# Side-chain swaps in a minibinder against an actinomycete SnoaL-like protein

Target, a SnoaL-like domain-containing protein from Actinomycetes: MSTQLTQERVLAAYEALGSGDPAVIGQYWDADMTWLAAGDGRVSGVHKGIDGFLGFMKTMGEVTGGSLAMERTGLLVGEDLAVVLTHNTAHRADDPSTTLSIDEVHYLRWRDGKIVEGKGAMFGDGTGEFSRFVG

Starting binder: MSKKEIIKELMKEIMKRLRKSGNLSPFAIYEAANDLKKKGMFSEEELKEGAKDGLKEYLEEEKQ

Modelled complex:
């Protein structure tokens, strides 16, 4: 298995999440990974293990009614670190007039070809907007 | 890329996004770096020279 991190592998990790298939996801996301969600709201903090991370994503899916859309607008790849810039949009499932449009940075630390630590944060005015959106 | 180069390029991209959104101030890059550090996103070591170099390169590119 190659240990060299490439742009293609980073993008494939995101595609794997979209597949919903645990066997595919596990090729890119380590079973013991952590995800740090920024802020001090109901989803903020460290989500432990791939099950914790998928639980966080499930909560975001419920809040948005599946409307969350991510555009990846920047990608920086090193030996064992990737940084991904995104623009995310969504609306609340329970109030579609409440919308989200934010810029994020994802910090992805890699070991042996898999993500072992991820962190996401909003920049600019996005942290306050994200916190109000999720509640 | 080295980690330092990644952080430098990241900070440049954040500056571009802040300018596009109208949120840019003279100190925006340092404010963004400090905020990300406080949130546990990046360590002080990771940000140390990258934010400074990123600001320098951003300003030089604007002179073009």
């Amino acid at each position: 298995m190659s240990t060299q991190l490439t742009q293609e592998r980073v993008l494939a990790a995101y595609e794997a999440l979209g597949s919903g298939d645990p066997a595919v996801i596990g090729q890119y996301w380590d079973a013991d990974m952590t995800w740090l969600a920024a802020g001090d709201g109901r989803v903020s903090g460290v989500h432990k293990g791939i099950d914790g991370f998928l639980g966080f994503m499930k909560t975001m899916g419920e809040v948005t009614g599946g409307s969350l859309a991510m555009e990846r607008t920047g990608l920086l790849v090193g030996e064992d670190l990737a940084v991904v810039l995104t623009h995310n949009t969504a609306h609340r499932a329970d109030d579609p007039s409440t919308t989200l449009s934010i810029d994020e940075v994802h910090y992805l630390r890699w070991r042996d070809g898999k993500i072992v630590e991820g962190k996401g944060a909003m920049f600019g005015d996005g942290t306050g907007e994200f916190s109000r959106f999720v509640g | 890329m080295s980690k330092k180069e990644i952080i430098k390029e990241l900070m440049k991209e954040i500056m571009k996004r802040l300018r596009k959104s109208g949120n840019l101030s003279p100190f925006a890059i340092y404010e963004a770096a400090n905020d990300l550090k406080k949130k546990g996103m990046f360590s002080e070591e990771e940000l140390k020279e990258g934010a400074k170099d990123g600001l320098k390169e951003y300003l030089e590119e604007e002179k073009q």

The site was a largely hydrophobic sheet surface, including target Leu76, Val83, Leu85, Val105 and Tyr107, bordered by a loop bearing Phe123. The 64-residue binder met it with helix 1, helix 2 and adjoining loops. All structures, and every gain, loss or retention of binding, were computed rather than measured. Each step swapped binder residues in the template, the best design up to that point.

## The amino-terminal region and target Leu76

In step 1, Glu9Asn was expected to enhance affinity greatly. Both side chains lay against target Leu76, so removing a charge beside this hydrophobic residue may have helped. Binder Leu18 and Ala32 also gained contact with target Phe123. This variant became the template.

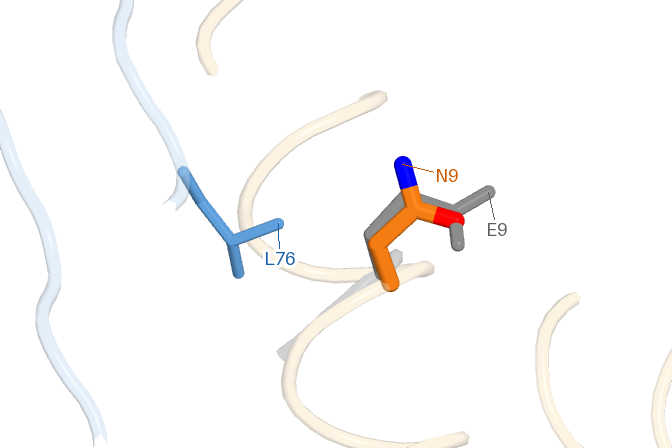
Glu9Asn is shown beside target Leu76, with the old side chain gray, the new one orange and the target blue. Each close-up shows one of several predicted models, with close polar atoms joined by dashes; the text counts only contacts that most of the models share.

Met1Leu, in step 2, gave a much poorer predicted binder. The backbone hydrogen bond to target Val77 survived, but packing against target Leu76 did not, perhaps because branched leucine lacks methionine's reach. Binder Leu18 and Ala32 also left target Phe123.

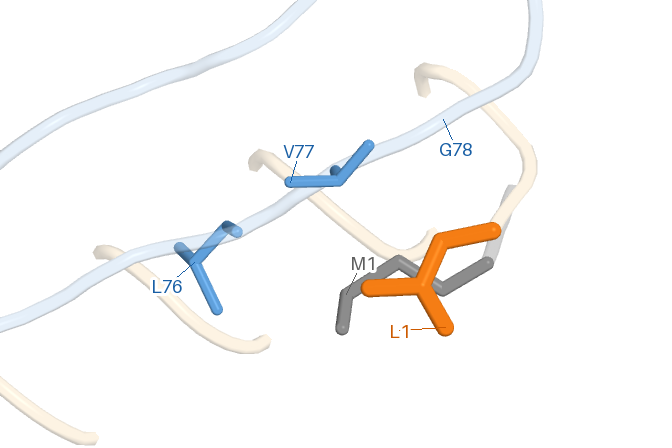
Met1Leu is shown with target Leu76, Val77 and Gly78.

## The central hydrophobic surface

Step 3 introduced Ile14Val, which was predicted to bind far more weakly. Valine still touched target Phe123, but binder Leu18, a helical turn away, no longer did. Isoleucine's extra carbon may have supported the packing around that ring.

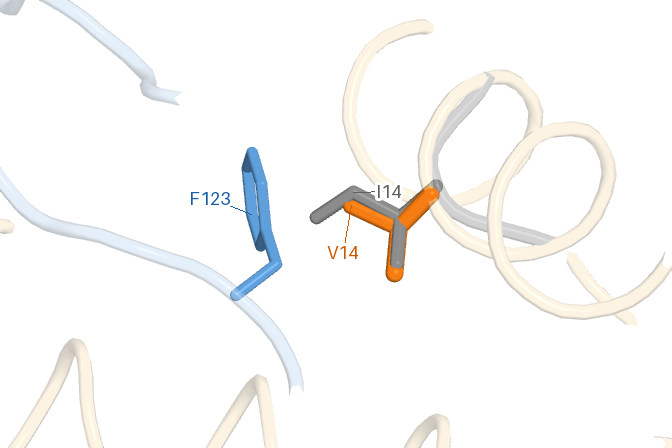
Ile14Val is shown with target Phe123.

Leu10Gln/Leu18Met, in step 4, was computed to be strongly unfavorable, and the binder could not be placed reliably. Leu10 had covered target Val83, Leu85 and Val105, while Leu18 met Phe123. A polar amide probably suited the first patch poorly, although the swaps were not tested separately.

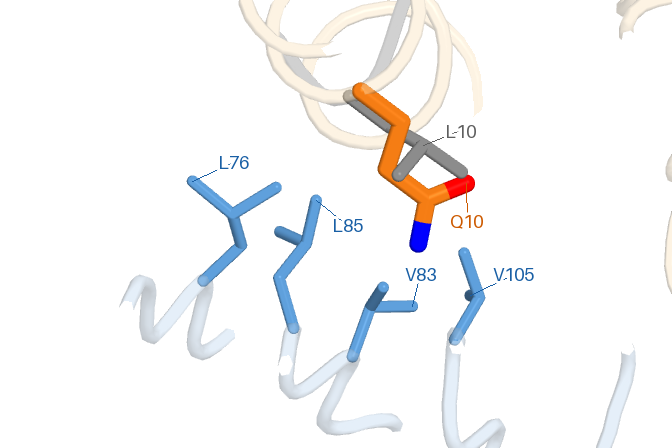
Leu10Gln, laid onto the template's pose, is shown with target Leu76, Val83, Leu85 and Val105.

In step 5, Met41Ile was expected to reduce affinity sharply. Methionine, in the loop after helix 2, had reached target Val105, Tyr107, Lys119, Gly120 and Ala121. The shorter, β-branched isoleucine missed Val105 and Gly120, suggesting a need for a long, flexible side chain. Several binder contacts with target Phe123 also disappeared.

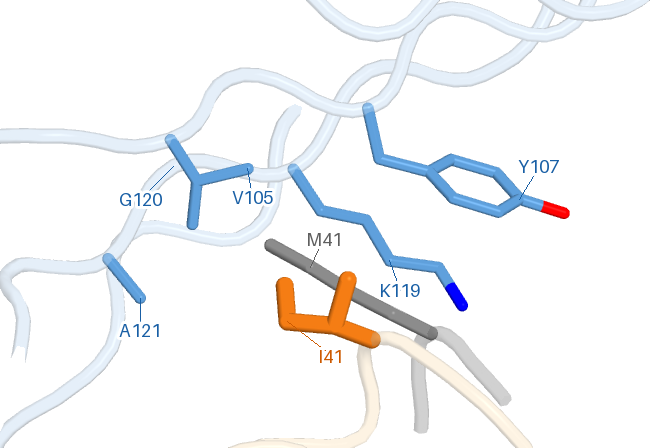
Met41Ile is shown with target Val105, Tyr107, Lys119, Gly120 and Ala121.

Step 6, Leu10Asn/Lys39Arg, produced a far poorer predicted binder with no dependable binding geometry. Lys39, on helix 2, had rested against target Leu36, Ala38 and Ala121 and hydrogen-bonded to the Ala37 backbone. Arginine kept the charge but added bulk, while asparagine again made position 10 polar. Either could have been responsible.

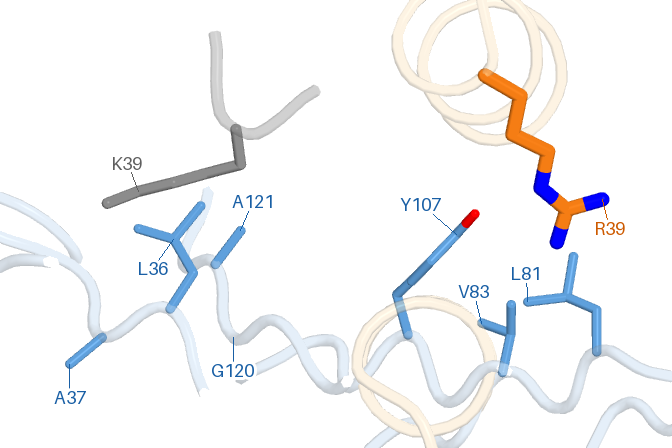
Lys39Arg, laid onto the template's pose, is shown with nearby target residues including Leu36, Ala37 and Ala121.

Ala32Val/Asp35Leu, in step 7, was computed to be highly unfavorable, and its placement was likewise uncertain. Ala32 had contacted target Phe123, and Asp35 had only grazed target residues 122–124. Greater hydrophobic bulk may have crowded helix 2 against this loop.

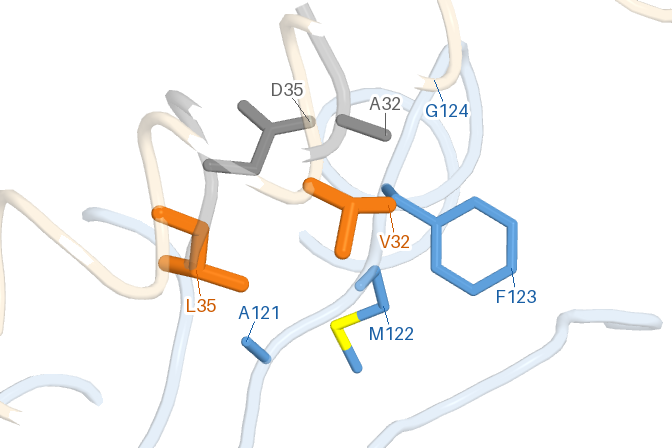
Ala32Val/Asp35Leu, laid onto the template's pose, is shown with target Ala121, Met122, Phe123 and Gly124.

## Polar positions along the helices

The step 8 variant, Asn9Glu/Asn34Asp/Lys37Arg, was predicted to bind much more weakly. Positions 34 and 37 had no lasting contact with the target before or after. Glu9 returned a charge to the vicinity of target Leu76, and binder Arg17 lost contact with Phe123. Given step 1, the reversion was the likeliest cause.

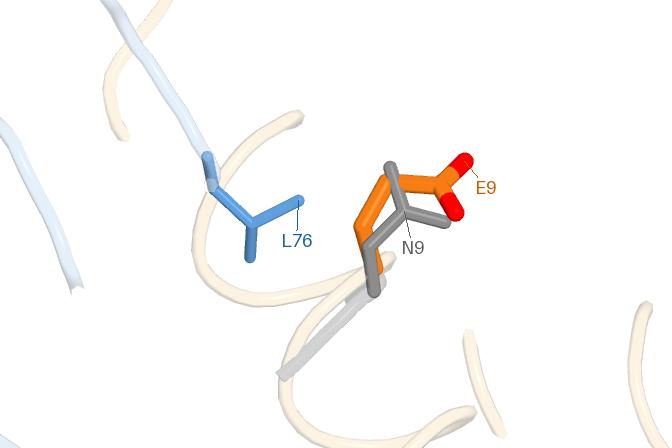
Asn9Glu is shown with target Leu76.

In step 9, Leu10Gln/Arg17Lys was expected to reduce affinity substantially. Arg17, on helix 1, had hydrogen-bonded to target Thr73 and lain against Leu85 and Phe123. The binder adopted a different pose, in which neither new residue consistently engaged the target. The loss of Leu10 prevented any conclusion about lysine alone.

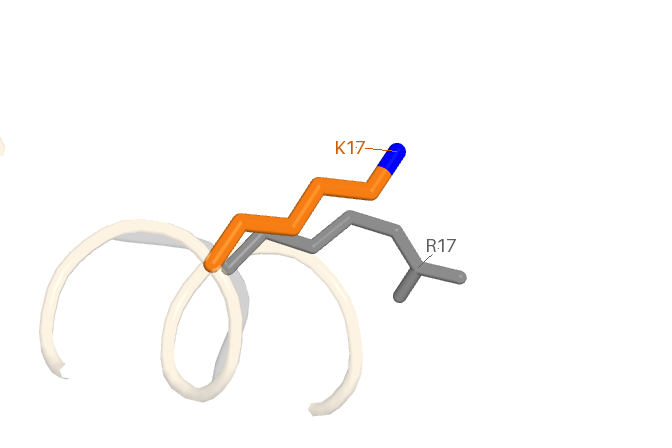
Arg17Lys is shown with the template laid onto the variant's pose and no target residues drawn.

## The loops and neighboring helical positions

Step 10 introduced Asn23Lys/Glu49Lys, which was predicted to bind more tightly. Asn23, in the loop after helix 1, had lacked a stable partner, whereas lysine formed a salt bridge with target Asp125. Position 49, on helix 3, remained outside the interface. The salt bridge was a plausible explanation, though a more positive overall charge may also have helped. Both swaps entered the template.

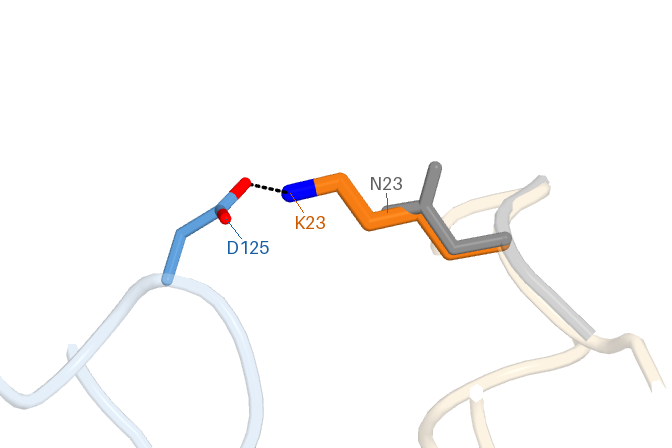
Asn23Lys is shown with target Asp125.

Lys39Tyr/Phe42Tyr, in step 11, yielded a much poorer predicted binder. Tyr39 kept lysine's packing partners but lost the hydrogen bond to target Ala37. Tyr42 retained target Tyr107 but not Leu81, and binder Leu36 and Met41 both left target Val105. The added bulk may have displaced this region from the sheet.

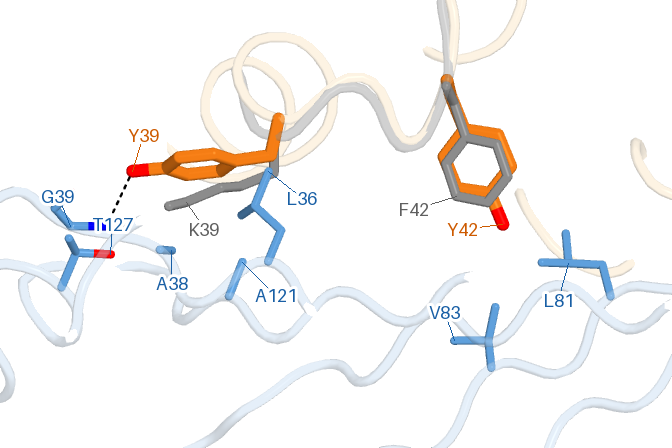
Lys39Tyr/Phe42Tyr is shown with nearby target residues including Leu36, Ala38, Leu81 and Ala121.

In step 12, Ile14Phe/Arg17Leu/Ala32Ile was computed to be strongly unfavorable, leaving no trustworthy model of the complex. All three original residues had touched target Phe123. Enlarging two of them may have overfilled that space, and leucine could not supply arginine's hydrogen bond to target Thr73.

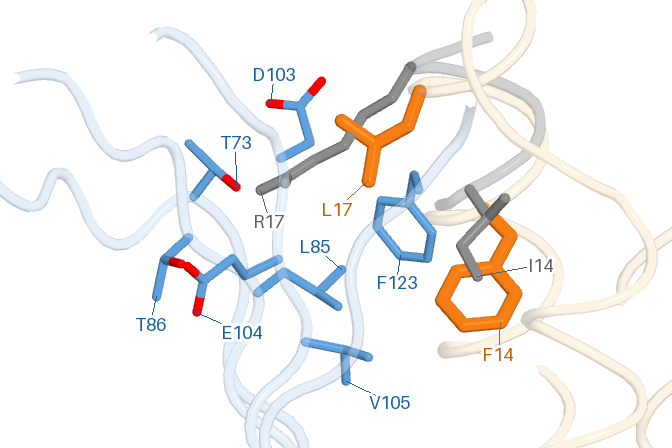
Ile14Phe and Arg17Leu are shown with nearby target residues including Thr73, Leu85, Asp103 and Phe123.

## The flanks of the site

Glu13Leu/Lys16Tyr/Lys39Ala, in step 13, was expected to enhance affinity. Glu13 had touched target Leu85, whereas leucine met Leu76, plausibly a better chemical match. Position 16 stayed clear of the target. Ala39 only brushed the surface, suggesting that lysine's contacts were dispensable. Binder Arg17 exchanged its hydrogen bond to target Thr73 for one to His87. No single swap could be credited, and all three were carried forward.

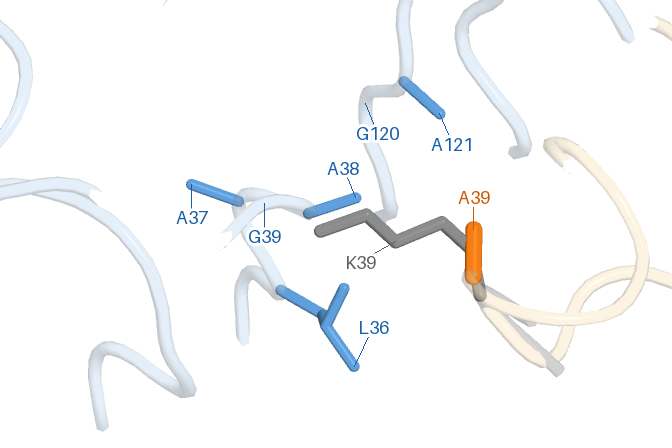
Lys39Ala is shown with target residues 36–39, Gly120 and Ala121.

In step 14, Arg17Asn was predicted to bind more weakly. Arginine had lain against target Leu85, hydrogen-bonded to His87 and formed a salt bridge with Asp103. Asparagine made only marginal contact with Asp103 and Phe123, apparently lacking the necessary length and charge.

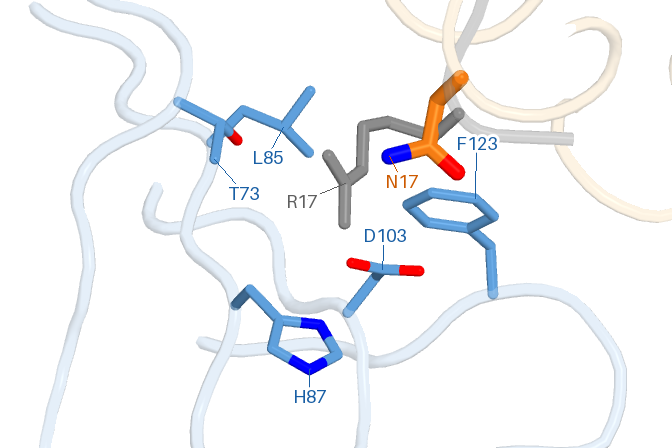
Arg17Asn is shown with target Thr73, Leu85, His87, Asp103 and Phe123.

Step 15, Lys23Tyr/Phe42Leu, gave a poorer predicted binder. Tyrosine abandoned the salt bridge to target Asp125, and the smaller Leu42 kept target Tyr107 but lost Leu81. Binder Met1 also lost its backbone hydrogen bond to target Val77. Either swap could have contributed.

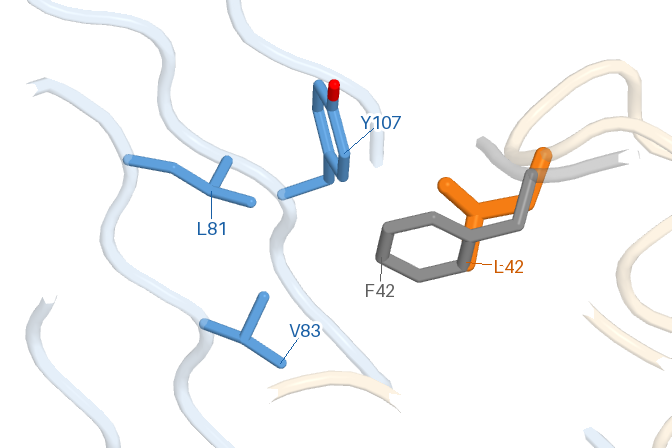
Phe42Leu is shown with target Leu81, Val83 and Tyr107.

In step 16, Arg19Lys/Asp35Glu was expected to leave affinity essentially unchanged. Position 19 made no persistent target contact. Asp35 had touched target Phe123 and hydrogen-bonded to the Gly124 backbone, while the longer glutamate bonded to Thr127 instead, perhaps an even exchange. The template was kept.

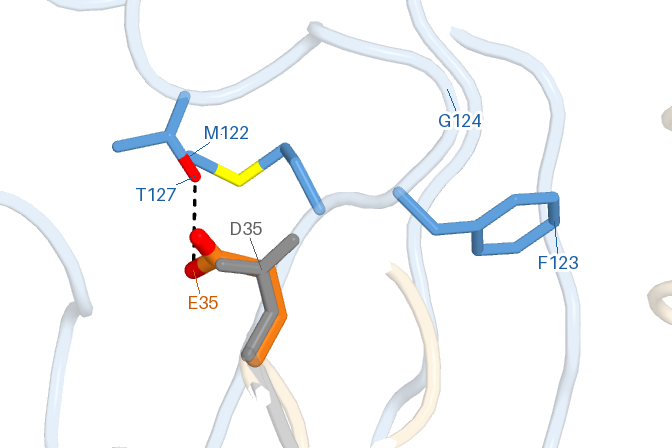
Asp35Glu is shown with target Met122, Phe123, Gly124 and Thr127.

## The interface as a whole

The best design came from step 13 and carried Glu9Asn/Glu13Leu/Lys16Tyr/Asn23Lys/Lys39Ala/Glu49Lys. Its interface was modeled with confidence, and it was predicted to bind far more tightly than the starting binder.

Final binder: MSKKEIIKNLMKLIMYRLRKSGKLSPFAIYEAANDLKKAGMFSEEELKKGAKDGLKEYLEEEKQ

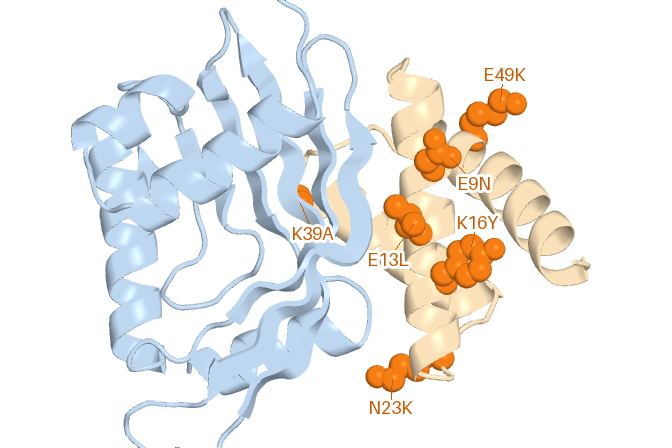
The final complex is shown with the target pale blue, the binder pale orange and side chains that differ from the start as orange spheres.

The predictions favored closely fitted hydrophobic side chains across the target's sheet: binder Leu10 on Val83 and Val105, Met41 reaching Val105 and Tyr107, and Phe42 spanning Leu81 and Tyr107. Near target Leu76, they favored Met1 and an uncharged residue at position 9, with Leu13 supported only in combination. Target Phe123 was best accommodated by Ile14, Leu18 and a small Ala32.

At the margins, the predictions favored long, positive side chains, with binder Arg17 facing target Asp103 and His87, and Lys23 facing Asp125. Position 35 accepted either acidic residue, and position 39 accepted alanine.

The single swaps argued against glutamate at position 9 and shorter side chains at 1, 14, 17 or 41. With less certainty, because they were tested only alongside other swaps, the predictions also disfavored polar residues at position 10, added bulk at 14, 32 or 39, and replacement of Phe42.